The target was a gammaproteobacterial ribosome hibernation-promoting factor of the HPF/YfiA family, possibly a single domain of it. The binder was a 119-residue nanobody, numbered here sequentially along its chain. All structures and outcomes below were predicted by computation, and none came from an experiment.

Target sequence: MDVTDALRDYVGEKLSRLERHFDKITNVQVIMEVEKLKQKIEATLRIAGGEIVANAEHEDMYAAIDLLIDKLDRQ

Starting nanobody: QVQLVESGGGLVQPGGSLRLSCAASGSVSVFYSMGWYRQAPGEQRESVASMLDDGRANYADSVKGRFTISRDNAKNTVALQMNSLKPEDTAVYYCHAVDISGFIQISYWGQGTQVTVSS

Backbone model:
């Protein structure tokens, strides 16, 4: 599996578990930046009431994704 | 894990030439975009040249006619031929690549290679 496809699948699985907490998600955009020790992620979710944006960073991309999901879950 | 590794930097006299190369390691599809940014001390990182997977290239005005970008999609490599170098071209040059899979866009950055143009 390609590295980018694996990341897409991981984020997709995590976001699908959140979907019941939001009014109809119509669009999802995720932007990631990868440097040696700095992995950044930002998600923009379009919902019935507007847009939700969250971001996170960590030394490991999967950890950054988990942090992002936690932030979205709290909103 | 994907890593971008630059090579070809160095010290050169004004009017000289250098060729930068960048190779991706790891399991990836063909990048949507590959290119080069540069950053001089105390300045913001700026785009120098980029090339899409269909061969379309873009250049900063300050390098048009002097720099040529090329890529090999099968090897996920990108090169920058820099001719007629000027002291103003002195900077750390970073390889940059963009991959897209569905709703995810990922930017990868190299660690940079120093280019110094000085007499």
């Amino acid at each position: 599996m390609d590295v980018t496809d694996a990341l897409r699948d991981y984020v997709g699985e995590k976001l699908s578990r959140l979907e019941r907490h939001f009014d109809k998600i119509t669009n999802v955009q995720v932007i990631m930046e990868v440097e040696k020790l700095k992995q950044k992620i930002e998600a923009t979710l379009r919902i019935a009431g507007g847009e939700i944006v969250a971001n996170a960073e960590h030394e490991d991309m999967y950890a950054a994704i988990d942090l992002l999901i936690d932030k979205l879950d709290r909103q | 894990q994907v890593q971008l590794v630059e090579s070809g930097g160095g010290l050169v006299q004004p009017g000289g030439s250098l060729r930068l190369s960048c190779a991706a390691s790891g399991s990836v599809s063909v990048f949507y975009s590959m290119g080069w940014y540069r950053q001089a001390p105390g300045e913001q990182r700026e785009s120098v040249a980029s090339m899409l997977d269909d061969g379309r290239a873009n250049y900063a005005d300050s390098v048009k006619g002097r720099f040529t970008i090329s890529r090999d999609n099968a090897k996920n490599t990108v090169a920058l031929q820099m001719n007629s170098l000027k002291p103003e071209d002195t900077a750390v040059y970073y390889c940059h690549a963009v991959d897209i899979s569905g709703f995810i866009q990922i930017s990868y950055w190299g660690q940079g290679t120093q280019v110094t143009v000085s007499s």

The site combined a helix of the target (T4, D5, R8, V11, G12), the nearby D2 and V3, and a strand running from V28 to E35. The nanobody's CDR3 and adjoining W109 lay along that strand, pairing backbone to backbone with the target's V30, M32 and V34. Binder F103 and I104 reached across both helix and strand, while CDR1 met the target's N-terminal end. This design was the initial baseline, and each variant was built on and compared with the baseline of the moment.

With S to K at position 27 in CDR1 and S to Y at position 101 in CDR3, the variant ranked lower. Binder S27 had made a backbone hydrogen bond with target V3, whereas K27 only grazed T4. Binder Y101 lay against target T4 and R8 but lacked the serine's hydrogen bonds to D5 and R8. Binder V2 and S29 also lost their contacts, so the cost could not be assigned to either substitution.

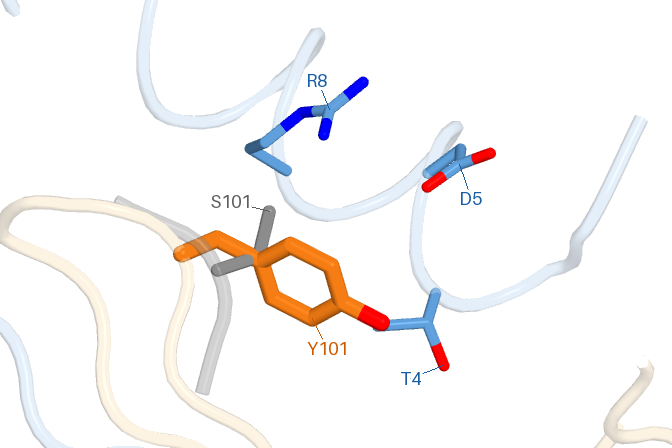
S to Y at binder position 101 beside target T4, D5 and R8, with the old side chain in gray, the new one in orange and target residues in blue. Throughout, dashed lines are the polar contacts of just the one model drawn; the discussion ignores those that don't recur across predictions.

I to W at position 104 was predicted to weaken binding greatly. The isoleucine had nestled among target R8, V11, V30 and M32, where helix meets strand. With tryptophan, the nanobody could not be placed reliably, suggesting that the space was too tight for an indole ring.

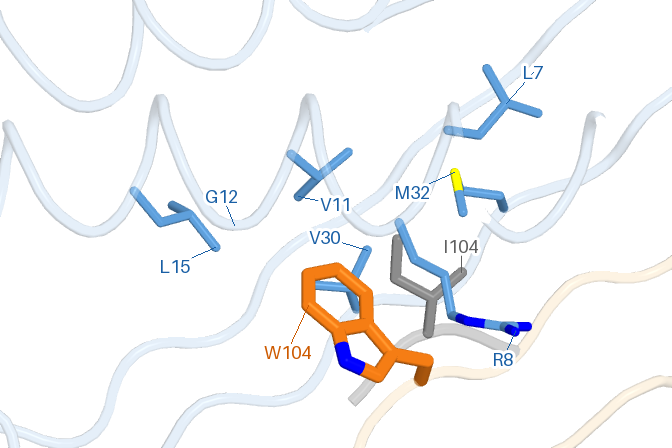
I to W at binder position 104, with target L7, R8, V11, G12, L15, V30 and M32.

A variant combining S to G at position 27 and S to D at position 107 came out behind in the prediction. Binder G27 kept the backbone bond to target V3, but the nanobody shifted. Its D107 paired with target V30 and M32 rather than M32 and V34, and touched I31 instead of E33. Binder D99 lost hold of target T4, while Q1 reached target Q39. Repulsion between the new aspartate and the target's E33 may have encouraged the slip.

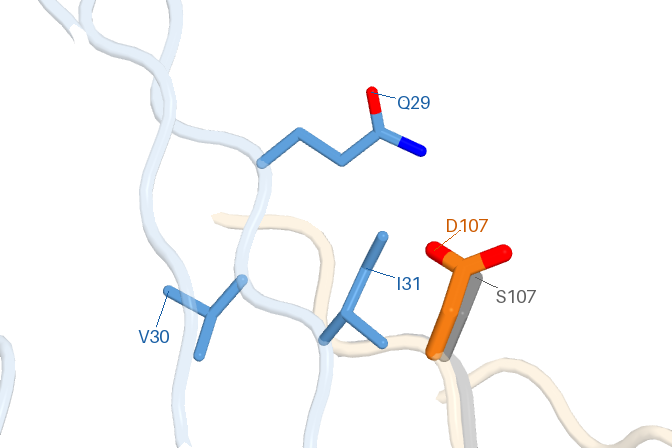
S to D at binder position 107, with the old binder overlaid on the new pose near target Q29, V30 and I31.

I to Y at position 104 was expected to reduce affinity sharply. The isoleucine's fit between the target's helix and strand gave way to no dependable binding arrangement. As with tryptophan, the likely problem was a rigid ring in a confined space.

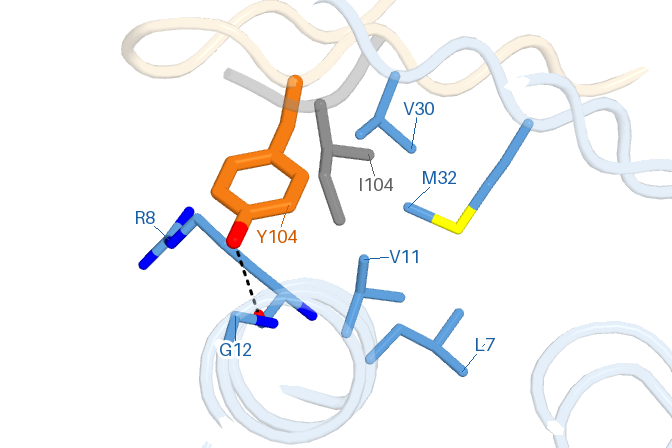
I to Y at binder position 104 among target L7, R8, V11, G12, V30 and M32.

Substituting S to V at position 27 and S to A at position 107 left the ranking about the same. Binder V27 made no consistent contact, and V2 came away from target V3. Binder A107 no longer touched target E33 but preserved the backbone pairing with M32 and V34. The contacts around target V3 thus seemed dispensable. The baseline was retained.

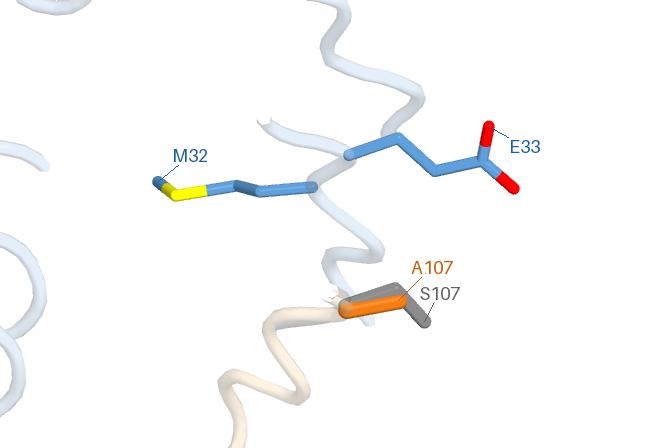
S to A at binder position 107, next to target M32 and E33.

F to W at position 103, together with Y to N at position 108, was predicted to impair binding. Binder W103 covered the same target residues as the phenylalanine (R8, V11, G12, V28 and V30) and also reached L15, although neighboring I104 lost target V11. Binder N108 scarcely met target V34, on which the tyrosine had rested. Crowding at 103 or the loss of hydrophobic cover at 108 could have been responsible.

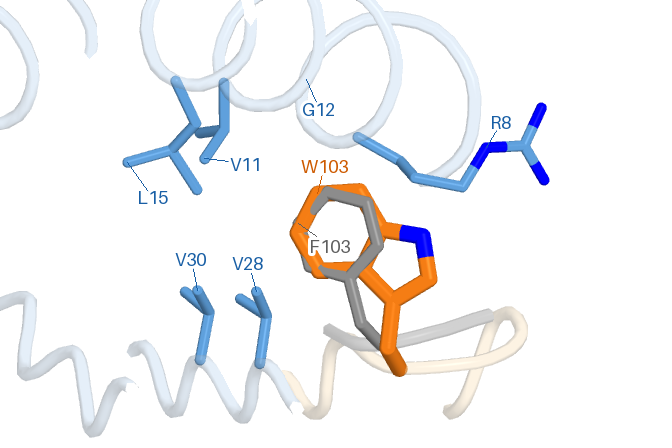
F to W at binder position 103, with target R8, V11, G12, L15, V28 and V30.

The variant with S to F at position 29 and F to L at position 103 ranked far lower. Binder S29 had hydrogen-bonded to target D2, and F103 had bridged helix and strand. The new complex was too uncertain for its contacts to be read. Removing the ring at 103 and putting one beside the acidic D2 were both plausible causes.

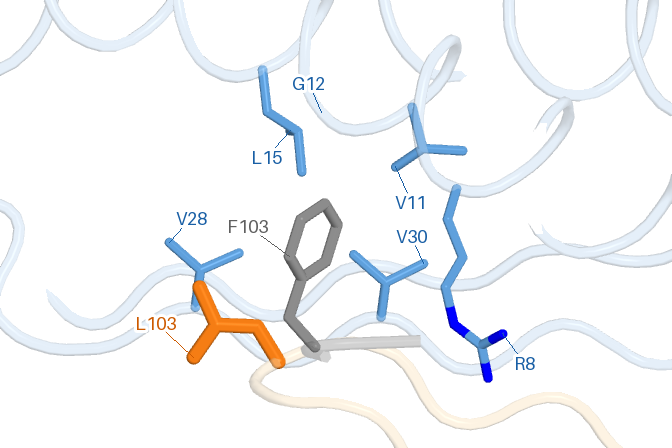
F to L at binder position 103, shown against target R8, V11, G12, L15, V28 and V30.

For I to K at position 100, the prediction was weaker binding. Neither side chain engaged much: the isoleucine brushed target T4 and the lysine R8. Binder D99 gained a salt bridge to target R8 but lost its hydrogen bond to T4, and binder V2 left target V3. The cost may have come from this rearrangement, or from placing a positive charge near R8.

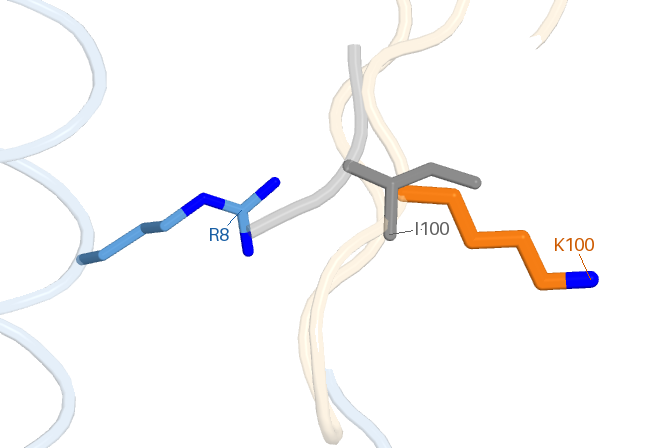
I to K at binder position 100, near target R8.

S to Y at position 27 with S to R at position 29 made little difference to predicted binding. Binder Y27 gave up the backbone bond to target V3 and only skimmed D2. Binder R29 replaced a hydrogen bond to target D2 with salt bridges to D2 and D5. The charges were complementary but brought no net gain, and neither substitution was kept.

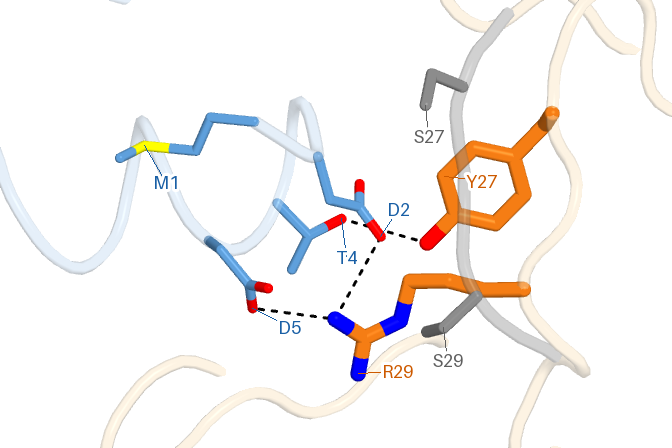
S to R at binder position 29 and S to Y at position 27, with target M1, D2, T4 and D5.

Combining D to R at position 99 with S to H at position 107 was predicted to strengthen binding. Binder D99 had sat close to the like-charged target D2. The arginine instead formed salt bridges with D2 and D5 while still lying against T4. Binder H107 kept the serine's backbone pairing and its contact with target E33, though binder V2 lost target V3. Turning repulsion into attraction was the likelier explanation, but the substitutions were not tested separately. Both entered the new baseline.

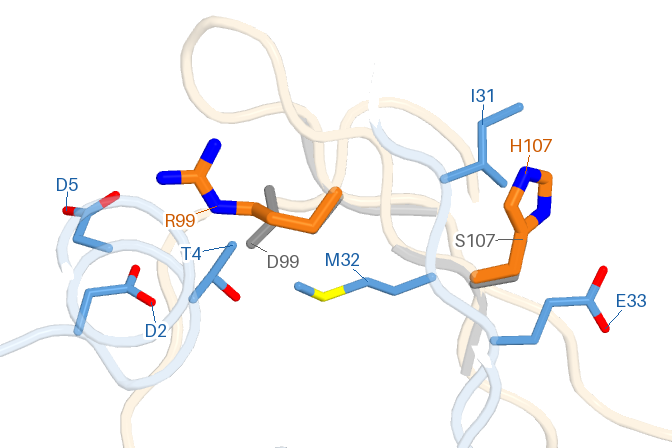
D to R at binder position 99 and S to H at position 107, with target D2, T4, D5, I31, M32 and E33.

With S to W at position 101 and I to L at position 106, the variant came out far behind in the prediction. Binder S101 had hydrogen-bonded to target D5 and R8, and I106 had sat against T4 and M32. No trustworthy complex emerged. Tryptophan may have been too large for the serine's polar niche, although the altered branching at 106 could also have mattered.

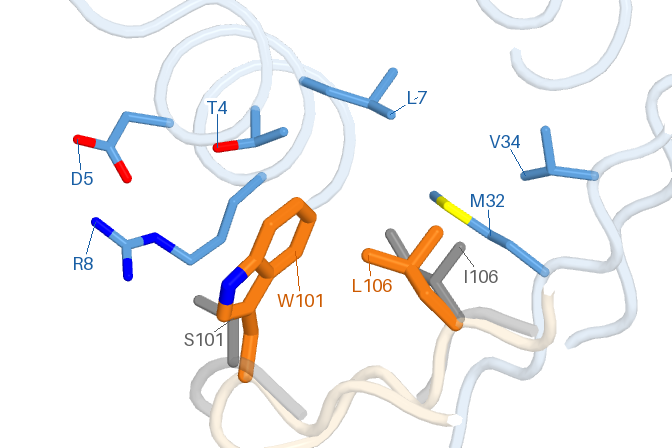
S to W at binder position 101 and I to L at position 106, with target T4, D5, L7, R8, M32 and V34.

S to K at position 29 ranked about level with the baseline and was not adopted. The lysine kept a backbone hydrogen bond to target D2, lost the serine's other bond there, and formed a salt bridge with D5. As with arginine earlier, a positive charge here added nothing overall, perhaps because such pairing at the interface edge only offsets what it displaces.

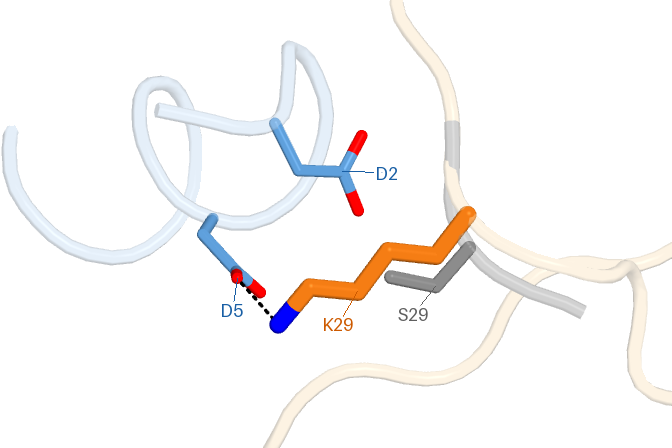
S to K at binder position 29, beside target D2 and D5.

F to Y at position 103 plus Q to N at position 105 was expected to reduce affinity. Binder Y103 kept most of the ring's contacts and hydrogen-bonded to the backbone of target R8 and G12, but no longer packed against G12. Binder N105 paired with target V30 and M32 just as the glutamine had. The contacts did not clearly explain the decline. Burying a hydroxyl may have been costly, or asparagine may have suited the strand conformation less well.

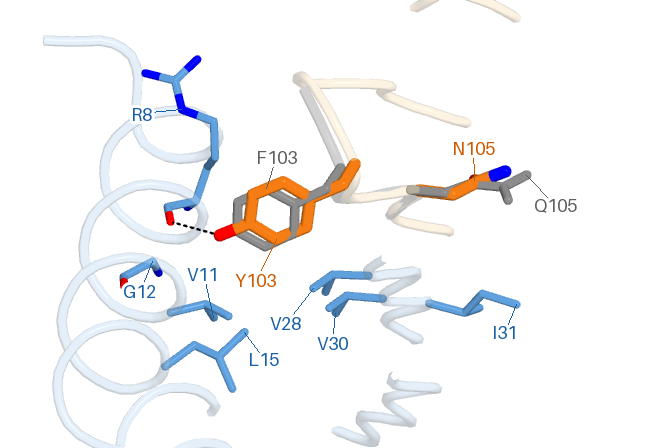
F to Y at binder position 103 and Q to N at position 105, with target R8, V11, G12, L15, V28, V30 and I31.

The single substitution Y to I at position 108 was predicted to improve binding. In the baseline, the tyrosine had touched target V34 and hydrogen-bonded to T4. Isoleucine kept the V34 contact, binder R99 gained a hydrogen bond to T4, and binder V2 returned to target V3. A compact, strand-favoring hydrophobic residue probably covered V34 while leaving its neighbors room to settle. This variant became the baseline.

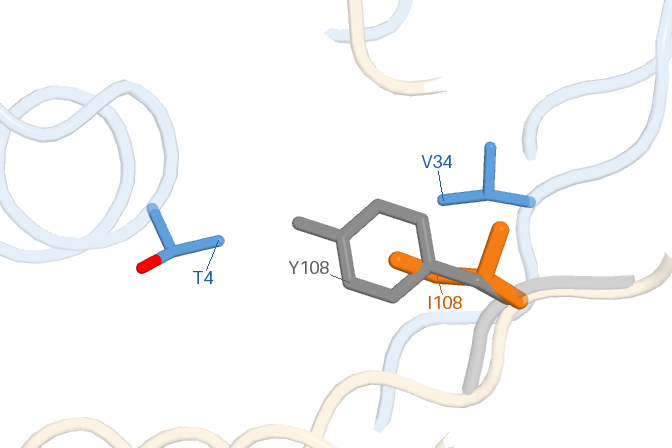
Y to I at binder position 108, with target T4 and V34.

F to V at position 103 ranked lower. The valine held the backbone bond to target V30, but its side chain reached only target V28, abandoning R8, V11, G12 and V30. With no other substitution present, this suggested that the ring's reach across to the helix was valuable.

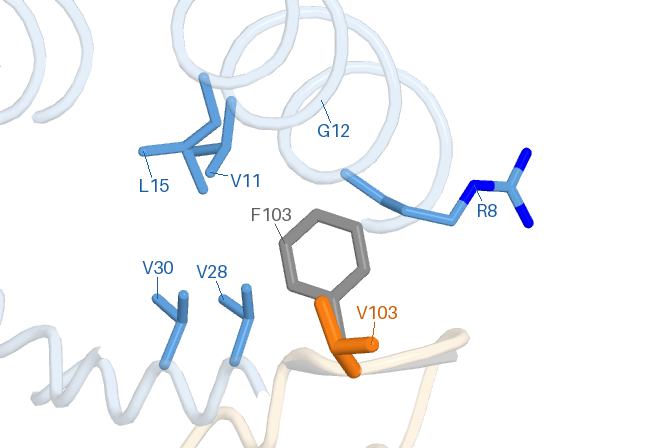
F to V at binder position 103, facing target R8, V11, G12, L15, V28 and V30.

Making V to T at position 28 and R to L at position 99 weakened predicted binding. Binder T28 gained a backbone hydrogen bond to target D2, which the valine had hardly touched, and binder S27 switched from target V3 to D2. Binder L99 still lay against target T4 but could form neither the hydrogen bond to it nor the salt bridges to D2 and D5. This fitted a role for the arginine's charge, without isolating it.

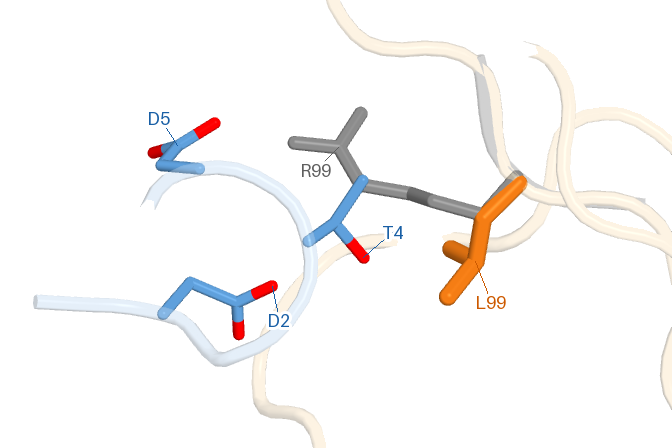
R to L at binder position 99, near target D2, T4 and D5.

After H to Y at position 107, expected affinity was essentially unchanged. The tyrosine leaned on target I31 rather than E33, which binder W109 picked up, and the backbone pairing with M32 and V34 survived. The position appeared to accept varied uncharged side chains as long as that pairing held. Histidine stayed in the baseline.

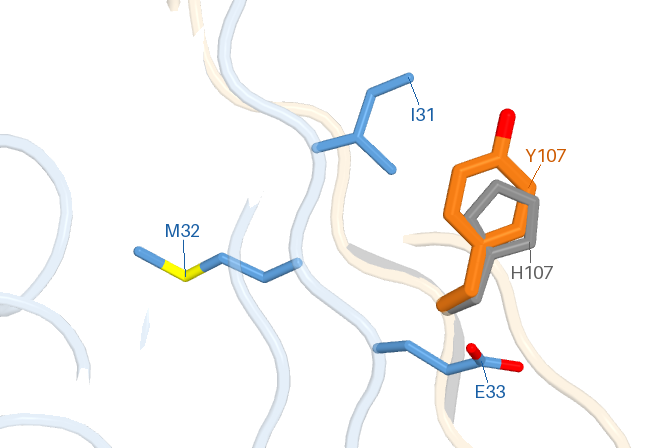
H to Y at binder position 107, alongside target I31, M32 and E33.

I to V at position 104 came out ahead in the prediction and was carried forward. The valine kept the contacts with target R8, V30 and M32 and gave up V11, so added contact did not explain the gain. Given the results with tryptophan and tyrosine, a smaller side chain may simply have fitted this tight space with less strain.

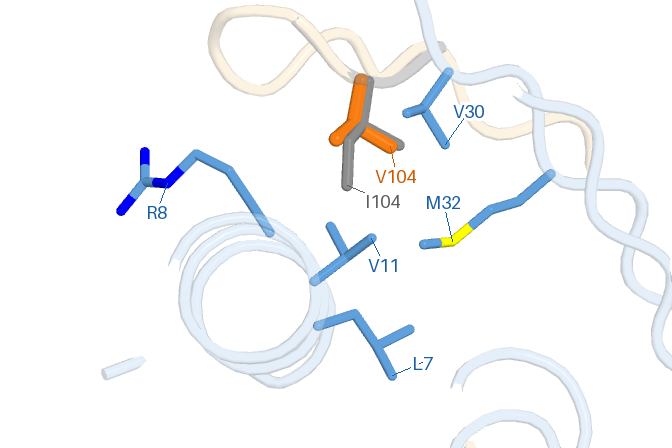
I to V at binder position 104, surrounded by target L7, R8, V11, V30 and M32.

That variant was the best overall, ranking far higher than the starting nanobody, with a confidently predicted interface. It carried D to R at position 99, I to V at position 104, S to H at position 107 and Y to I at position 108, all in CDR3.

Final nanobody: QVQLVESGGGLVQPGGSLRLSCAASGSVSVFYSMGWYRQAPGEQRESVASMLDDGRANYADSVKGRFTISRDNAKNTVALQMNSLKPEDTAVYYCHAVRISGFVQIHIWGQGTQVTVSS

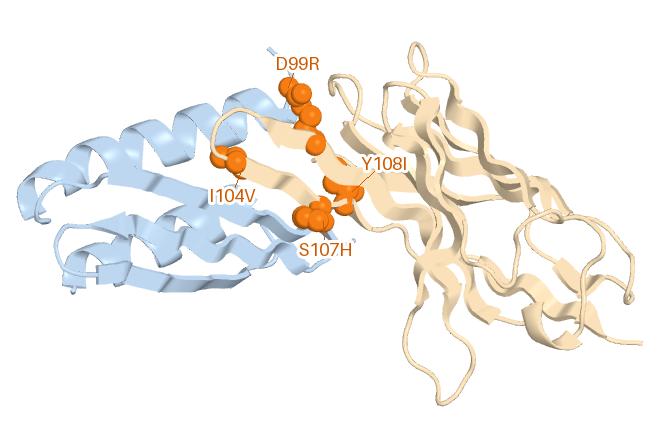
The whole final complex, with the target in pale blue, the binder in pale orange and the side chains that differ from the start as orange spheres.

Taken together, the predictions favored a CDR3 that extended the target's sheet, with binder positions 103, 105, 107 and 109 pairing through their backbones with target V30, M32 and V34. Between the target's helix and strand, they favored phenylalanine at binder position 103 and a small branched hydrophobic residue at 104, with isoleucine retained at 106 against target T4 and M32, and isoleucine at 108 against V34. On the polar side, they favored arginine at 99 facing target D2 and D5, and a small hydrogen-bonding serine at 101 by D5 and R8. Position 107 was fairly permissive, and extra positive charge in CDR1 offered no predicted gain.

The predictions argued most clearly against aromatic rings at binder position 104, and also against valine at 103 and lysine at 100. Bulky residues at 101, other replacements at 103, asparagine at 108 and aspartate at 107 near target E33 also looked unfavorable, though each was seen only alongside another substitution.